# Fitting a helical minibinder to VPS25

A tryptophan on one helix of vacuolar protein-sorting-associated protein 25 (VPS25) was the landmark of this site, with two more nearby on a strand and a loop. The starting binder had 70 residues in three helices. Every structure here was computed, and every verdict on binding came from a predicted score for the interface, not a measurement.

Target: MSTQDKFEMPWQYSFPPFFTLQPNLDTRKLQLDAWCALVLSYFRTHRLCVIDVNESQSSPLFSNTTLNRKLSPETISVILDELRKTGNLEWIDKNKRRAWVLWKSVDEWAKVLYRWV

Starting binder: SEEEEAEERFIEELLEEAESLMQSPESAEEGNFIIFLIVVYRRLIKKGVSHDTAKEIVEELRAAYKRANQ

The predicted pose of the binder on its target:
């Protein structure tokens, strides 16, 4: 029961250009922000804390069979690097195969530990 | 080395704790907090902090988490 996928994909997931890294830098920023939010929400909902880059390429998260679209390995790498930059991902392996996924960034976890006063 | 083995054992113990917590929706958030502790610990070791000092810092963060969630 608790392992069932109750996760609803956001509207961007049904938009085919979402799966192609956009050349316009403003559009790309919005695209990457949406992907990062989607990855974190998906991992939190499914209670996942590790991503394996090789397995991710066939993941239902990054491959939309209804649209017949999937992220390229290059685009997945860009998304994971964005998550690392926001403090939501830490590489386990030197060769960047597996990473820890933090549902809250390092900064957000620090705020949980300290009260507003 | 023995120090490196102790470091790996500590991380493995934390990971086992996190995986156990992840099995229930009620404790899953705490499980991801333990993953955060692993990340903090590894960064401290990489910066040259001793194993014992890094463990003390992790335990202080754990105590802070428990206080924040009471």
């Amino acid at each position: 029961m608790s392992t069932q996928d109750k996760f609803e994909m956001p509207w961007q997931y049904s938009f085919p250009p979402f799966f192609t890294l956009q050349p316009n830098l403003d559009t790309r920023k919005l695209q990457l922000d949406a992907w990062c939010a989607l990855v974190l929400s998906y991992f939190r909902t499914h209670r996942l804390c590790v991503i394996d880059v090789n397995e991710s390429q066939s993941s239902p998260l990054f491959s939309n069979t209804t649209l017949n679209r999937k992220l390229s390995p290059e685009t997945i790498s860009v998304i994971l690097d964005e998550l690392r930059k926001t403090g939501n991902l830490e590489w386990i392996d030197k060769n960047k195969r597996r990473a820890w996924v933090l549902w809250k960034s390092v900064d957000e976890w620090a705020k949980v530990l300290y009260r507003w006063v | 080395s023995e120090e490196e083995e102790a470091e790996e054992r500590f991380i493995e113990e934390l990971l086992e704790e996190a995986e156990s917590l992840m099995q229930s929706p009620e404790s899953a958030e705490e499980g991801n907090f333990i993953i955060f502790l692993i990340v903090v610990y590894r960064r401290l070791i990489k910066k040259g902090v001793s194993h014992d000092t890094a463990k003390e810092i992790v335990e202080e963060l754990r105590a802070a988490y428990k206080r924040a969630n009471q």

Binder helix 2 ran across the target's tryptophans, W100, W103 and W109. Helix 1 ended beside target R47, and helix 3 lay against target L113. A script chose the replacements, all in the binder. Each mutant was built on and compared with the reference, the best design up to that point, which at first was the starting binder.

## 1. M22Q/E29F/N32V

This mutant was far inferior by the score, and no reliable complex was predicted. In the reference, binder N32 hydrogen-bonded to the backbone of target V101 and W103, while E29 formed salt bridges with target R44 and K104. Valine and phenylalanine can do neither, a plausible cause of the drop. Glutamine also put a polar group where M22 had lain against target R47, C49 and W103.

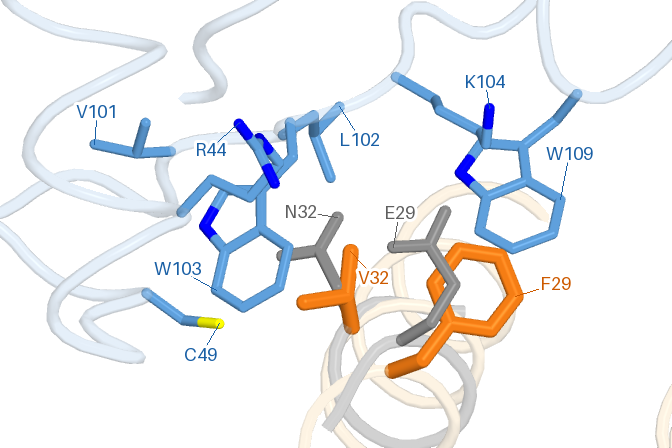
N32V and E29F near target R44, V101, W103 and K104, with old side chains gray, new ones orange and target residues blue. Here and below, any dashes link polar atoms that lie close in one sampled model; only those that persist from model to model count as bonds in the text.

## 2. A28W/E29I/F33K/F36M

By the score these replacements were far inferior, leaving the binder's placement uncertain. Binder F33 and F36 had both rested on target W109, reaching L113 and V106 respectively. Removing both rings and adding a charge probably suited that greasy patch poorly. The mutant also gave up E29's charge and put a bulky indole where A28 had fitted against target R47 and W103.

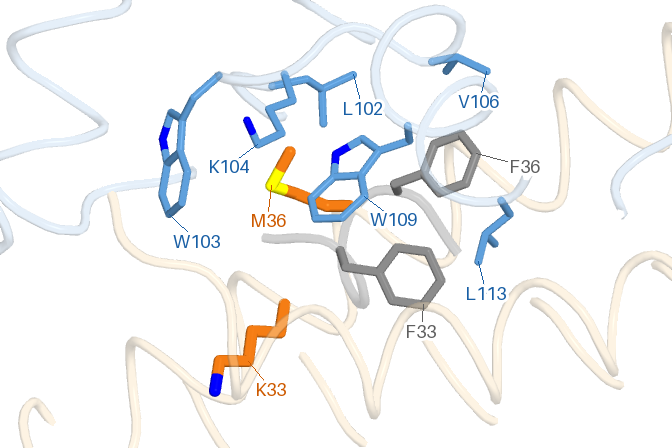
F36M and F33K beside target V106, W109 and L113.

## 3. M22Y/N32I/F36V

The score rated this trio far inferior, with no trustworthy model to inspect. Isoleucine lacks the amide with which binder N32 gripped the target backbone, and valine has much less surface than F36 to offer target V106 and W109. Tyrosine may also have been awkward in M22's place.

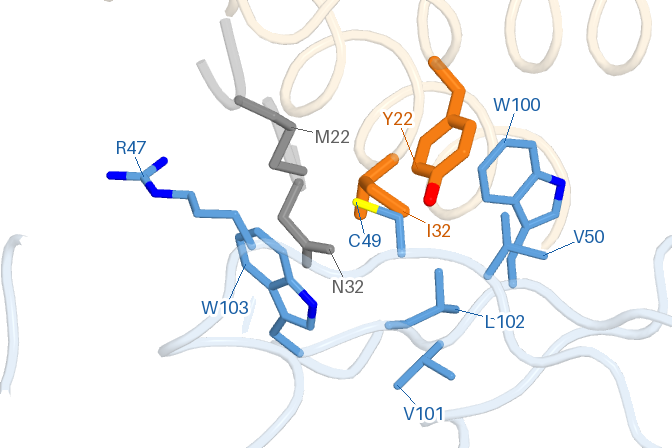
N32I and M22Y near target R47, C49, V101 and W103.

## 4. S24T/E29R/N32D/I35Q

The result was far inferior by the score, and the binder found no convincing position. Arginine at 29 would face the positive charges of target R44 and K104. Aspartate keeps the shape of binder N32 but cannot donate a side-chain hydrogen bond, and glutamine is a polar substitute for I35, which had touched target C49, W100 and L102. Binder S24 had only grazed the target.

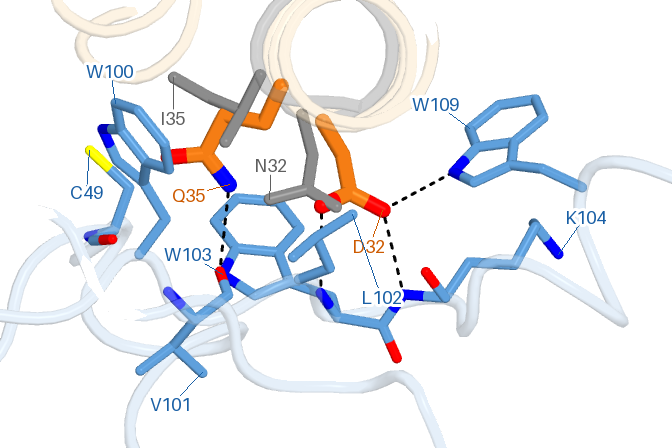
N32D and I35Q near target C49, W100, V101, L102 and W103.

## 5. A28L/N32Q/I35R/A64S

This combination proved far inferior by the score. Binder Q32 merely leaned on target W103, without asparagine's backbone hydrogen bonds, suggesting that one extra methylene misplaces the amide. Binder R35 bonded to the backbone of target C49 but left W100 and L102. L28 lost target W103, S64 hardly reached target L113, and binder M22 and P25 came away from target R47.

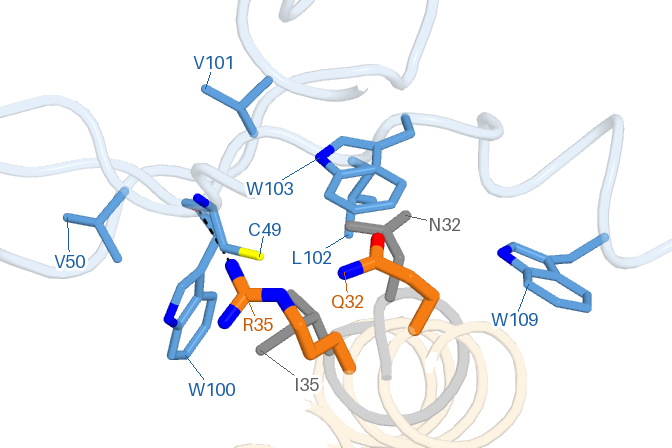
N32Q and I35R beside target C49, W100, L102 and W103.

## 6. S24H/E29D/F33V/A68E

On the score, this mutant was inferior by a wide margin. The shorter binder D29 kept the salt bridge to target R44 but lost K104 and W109, while V33 no longer reached target L113. Binder N32 also lost packing, so the center of the interface seems to have loosened. E68 gained a hydrogen bond to target W116, and H24 remained peripheral.

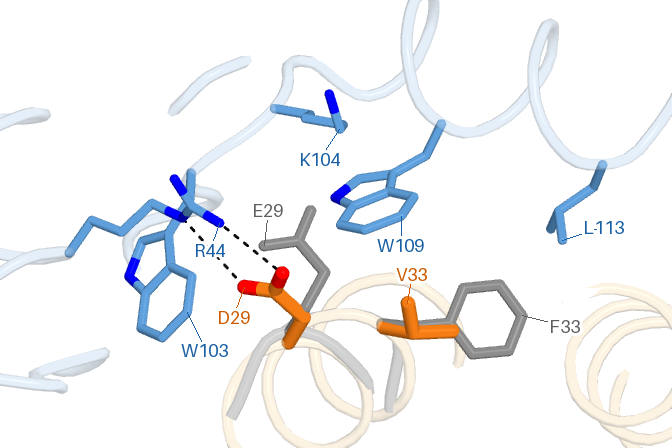
E29D and F33V beside target R44, K104, W109 and L113.

## 7. P25D/F33M/I35F/R42K

These replacements came out far inferior by the score. Binder D25 gained a salt bridge to target R47, but M33 lost target L113 and F35 lost target L102. Binder K42 lay on target W100, giving up arginine's hydrogen bond to the target I92 backbone. The new ion pair apparently could not make up for a poorer fit along helix 2.

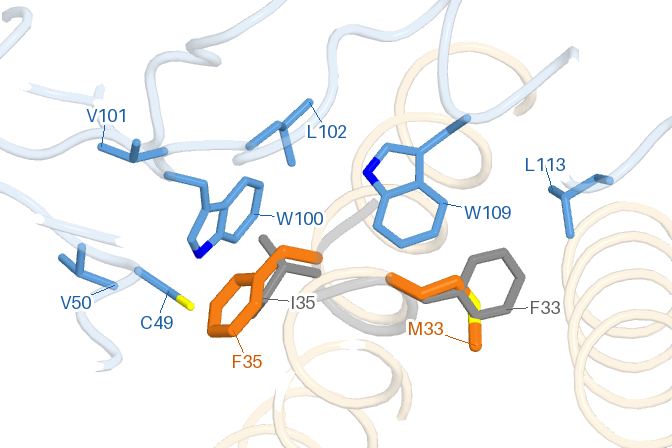
I35F and F33M near target C49, W100, L102, W109 and L113.

## 8. Q23F/I35K/F36I

The mutant was far inferior by the score and yielded no dependable complex. Lysine brought a charge to binder I35's nonpolar seat on target C49, W100 and L102, and isoleucine removed the ring that met target V106 and W109. Either could have been costly. Binder Q23 had bonded to target R47 through its backbone, so its side chain's role was less clear.

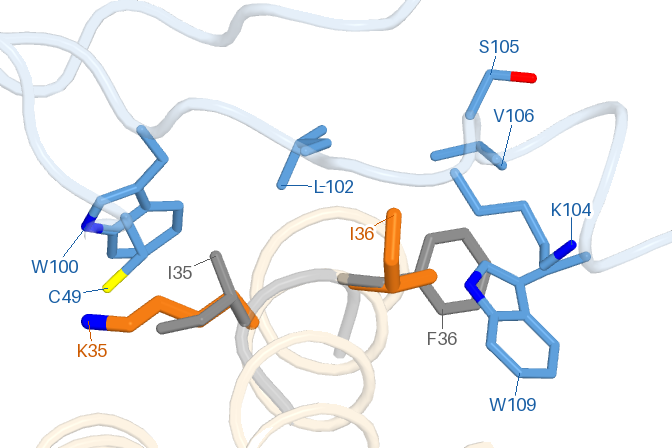
F36I and I35K near target W100, L102, V106 and W109.

## 9. S24T/K46R/L61M/A64K

This mutant was superior by the score and became the reference, carrying all its replacements forward. Binder K46 had made no lasting contact, whereas R46 joined R43 in pairing with target E90. M61 kept leucine's contact with target L113, K64 reached target V117 where alanine had touched L113, and T24 stayed marginal. Binder N32 gained a hydrogen bond to target W109. Extending the edges around an intact center may have helped, though no single replacement could be credited.

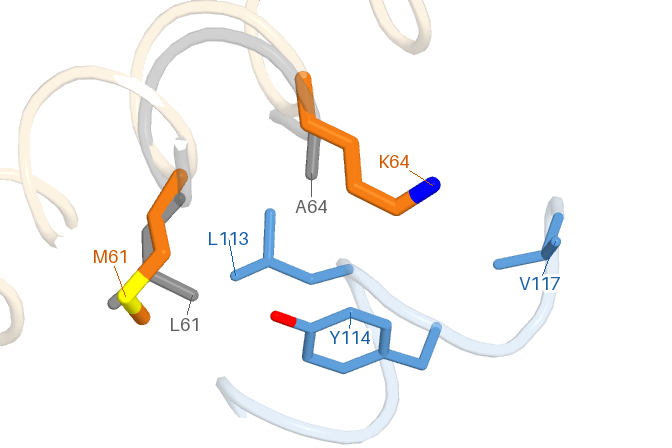
A64K and L61M beside target L113, Y114 and V117.

## 10. M22L/Q23E/A68M

The score rated this set superior, and it was carried forward as the new reference. Binder L22 preserved all of methionine's contacts. Q23 had only brushed target R47 in the preceding reference, but E23 bonded to it through its backbone, perhaps helped by the opposite charges. M68 settled on target L113, where alanine had touched W116. Binder R42 gained packing on target I92 and lost a hydrogen bond to the target W91 backbone.

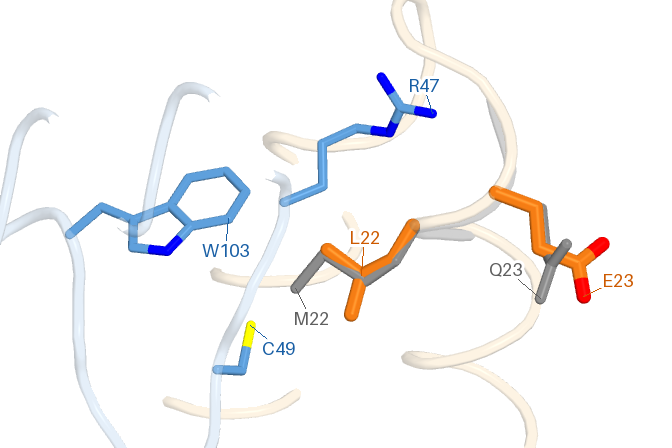
M22L and Q23E beside target R47, C49 and W103.

## 11. A28L/R42E/K64Y/M68I

By the score, this mutant was inferior to the reference. Binder L28 again lost target W103, hinting that alanine's small size allowed a closer approach. E42 hydrogen-bonded to target W100 but abandoned I92. On helix 3, Y64 kept target L113 without the Y114 contact that K64 had by then, and I68 scarcely reached the surface. Some packing gained elsewhere did not appear to compensate.

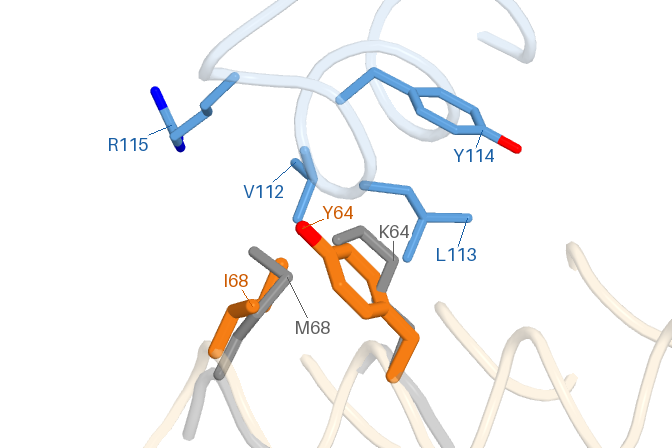
M68I and K64Y near target V112, L113 and Y114.

## 12. E29F/M61I/Y65H/M68Q

Here the outcome was far inferior by the score. Binder F29 lay against target R44, W103 and K104 but could form no salt bridges. I61 and H65 largely withdrew from target L113, as did the unchanged F33, while Q68 bonded to that leucine's backbone. Binder N32 lost target W109. Both the missing charge and the thinner hydrophobic cover probably mattered.

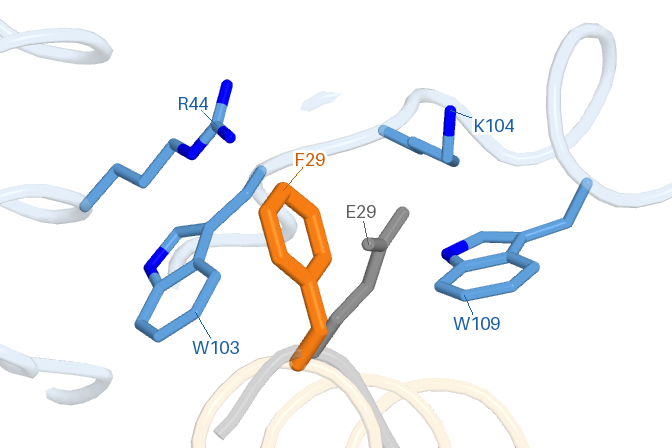
E29F beside target R44, W103, K104 and W109.

## 13. I11Y/L22E/P25K

The score placed this mutant as far inferior. Binder Y11 improved on isoleucine's faint contact with target W100, but E22 lost most of leucine's hold on target R47, C49 and W103. Binder K25 barely met R47, possibly repelled by it. That corner seemed to favor nonpolar packing over a simple opposite charge.

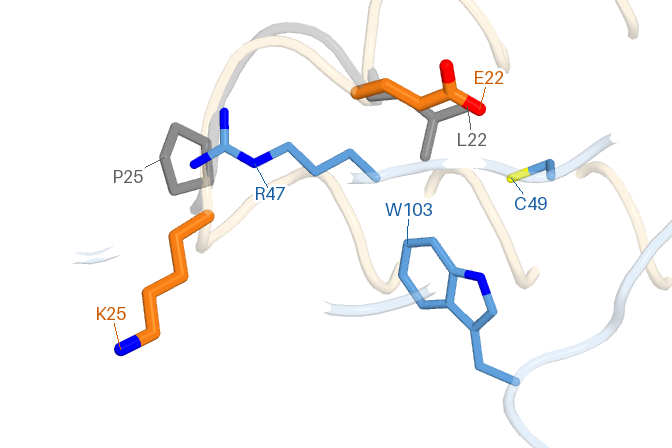
L22E and P25K beside target R47, C49 and W103.

## 14. L22F/A28F/K64E

These changes were inferior by the score, and greatly so. Both new rings found target R47 and W103, yet the backbone hydrogen bonds from binder positions 22 and 23 to R47 disappeared, along with P25's contact. The added bulk may have pushed the helix junction out of place. Binder E64 also surrendered most of lysine's contact with target L113 and Y114.

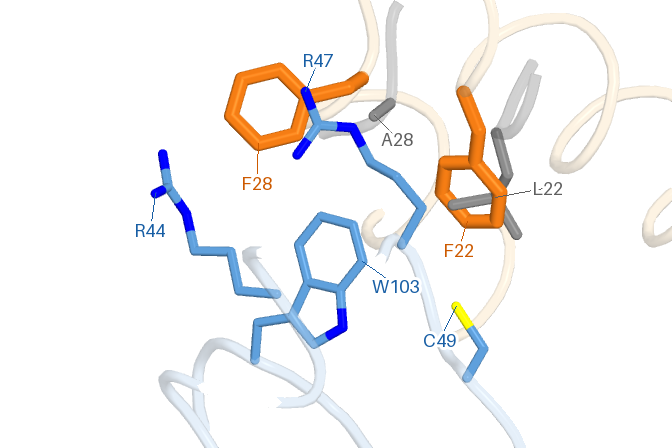
L22F and A28F near target R44, R47, C49 and W103.

## 15. N32F/I35L/K64F

This trio was far inferior by the score. Binder F32 lay toward target R44, R47 and W103 with none of asparagine's hydrogen bonds, and E29 lost its salt bridge to R44. L35 retained isoleucine's partners, and F64 rested on target L113 and W116. Position 32 was therefore the likeliest cause, though it was never changed alone.

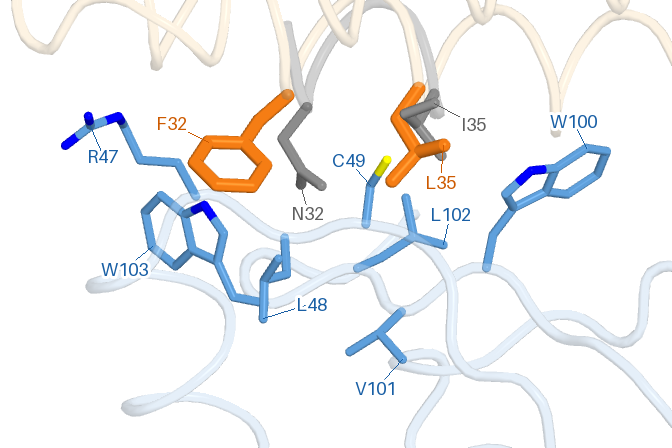
N32F and I35L near target R47, C49, W100, L102 and W103.

## 16. F33V/I38L/R43N

The mutant emerged inferior by the score. Binder V33 again kept target W109 but fell short of L113, and the neutral N43 lost the salt bridge to target E90. L38 stayed on target W100, as isoleucine had. Binder E29 also lost both its salt bridges, for reasons the contacts did not reveal.

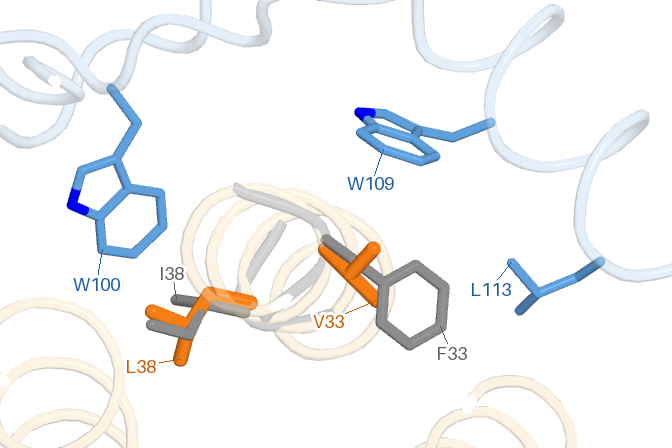
F33V and I38L beside target W100, W109 and L113.

## 17. L22R/E29P/F36W/R42N

Judged by the score, this combination was inferior. Binder W36 spread beyond target V106 and W109 to L102, A110 and L113, and hydrogen-bonded to the V106 backbone. R22 kept leucine's contacts, presumably through its long aliphatic stem. However, P29 lost the salt bridges and N42 lost target I92. Those losses may have masked a useful tryptophan, which was not tried alone.

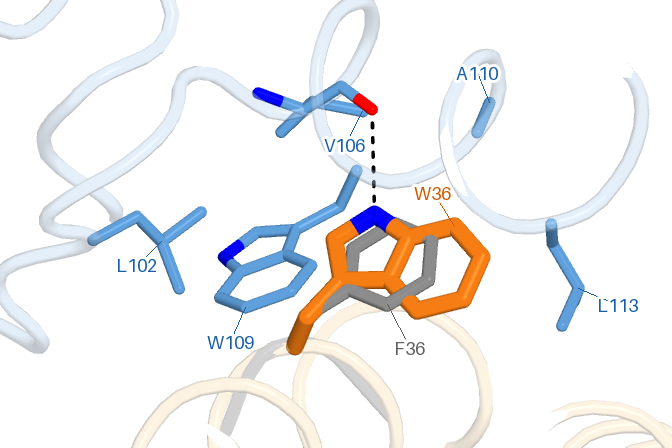
F36W beside target L102, V106, W109, A110 and L113.

## What this target wants

The best design was mutant 10, which differed from the start by M22L/Q23E/S24T/K46R/L61M/A64K/A68M. It was far superior to the start by the score, with a confidently predicted interface.

Final binder: SEEEEAEERFIEELLEEAESLLETPESAEEGNFIIFLIVVYRRLIRKGVSHDTAKEIVEEMRAKYKRMNQ

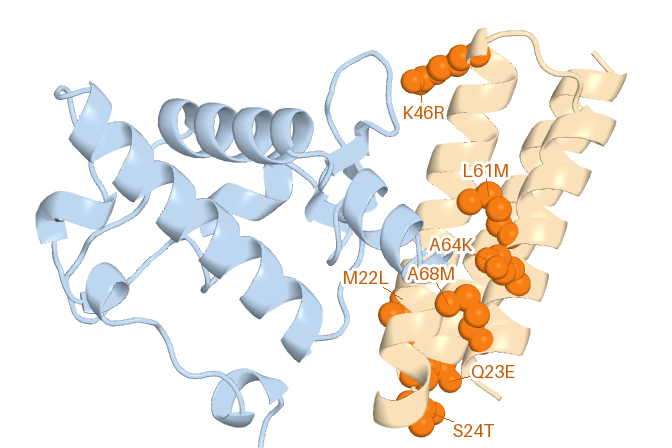
The whole final complex, with the target pale blue, the binder pale orange and side chains differing from the start as orange spheres.

Since replacements always came in groups, the preferences at single positions were inferences. The predictions favored leaving the center of helix 2 intact. That meant asparagine at binder 32 for the target V101 and W103 backbone, and glutamate at 29 for target R44 and K104. Around them sat aromatic rings at 33 and 36 on target W109, and branched aliphatic side chains at 35, 38 and 39 over target W100 and L102.

At the edges, the models favored arginines at binder 42, 43 and 46, facing target I92 and E90. Target R47 was best served by leucine at 22, glutamate at 23, proline at 25 and alanine at 28. Target L113 suited long or aromatic side chains at 61, 64, 65 and 68.

The changes to avoid, on these predictions, were replacing binder N32 or E29, shrinking the rings at 33 and 36, putting polar groups at 35, and crowding position 28.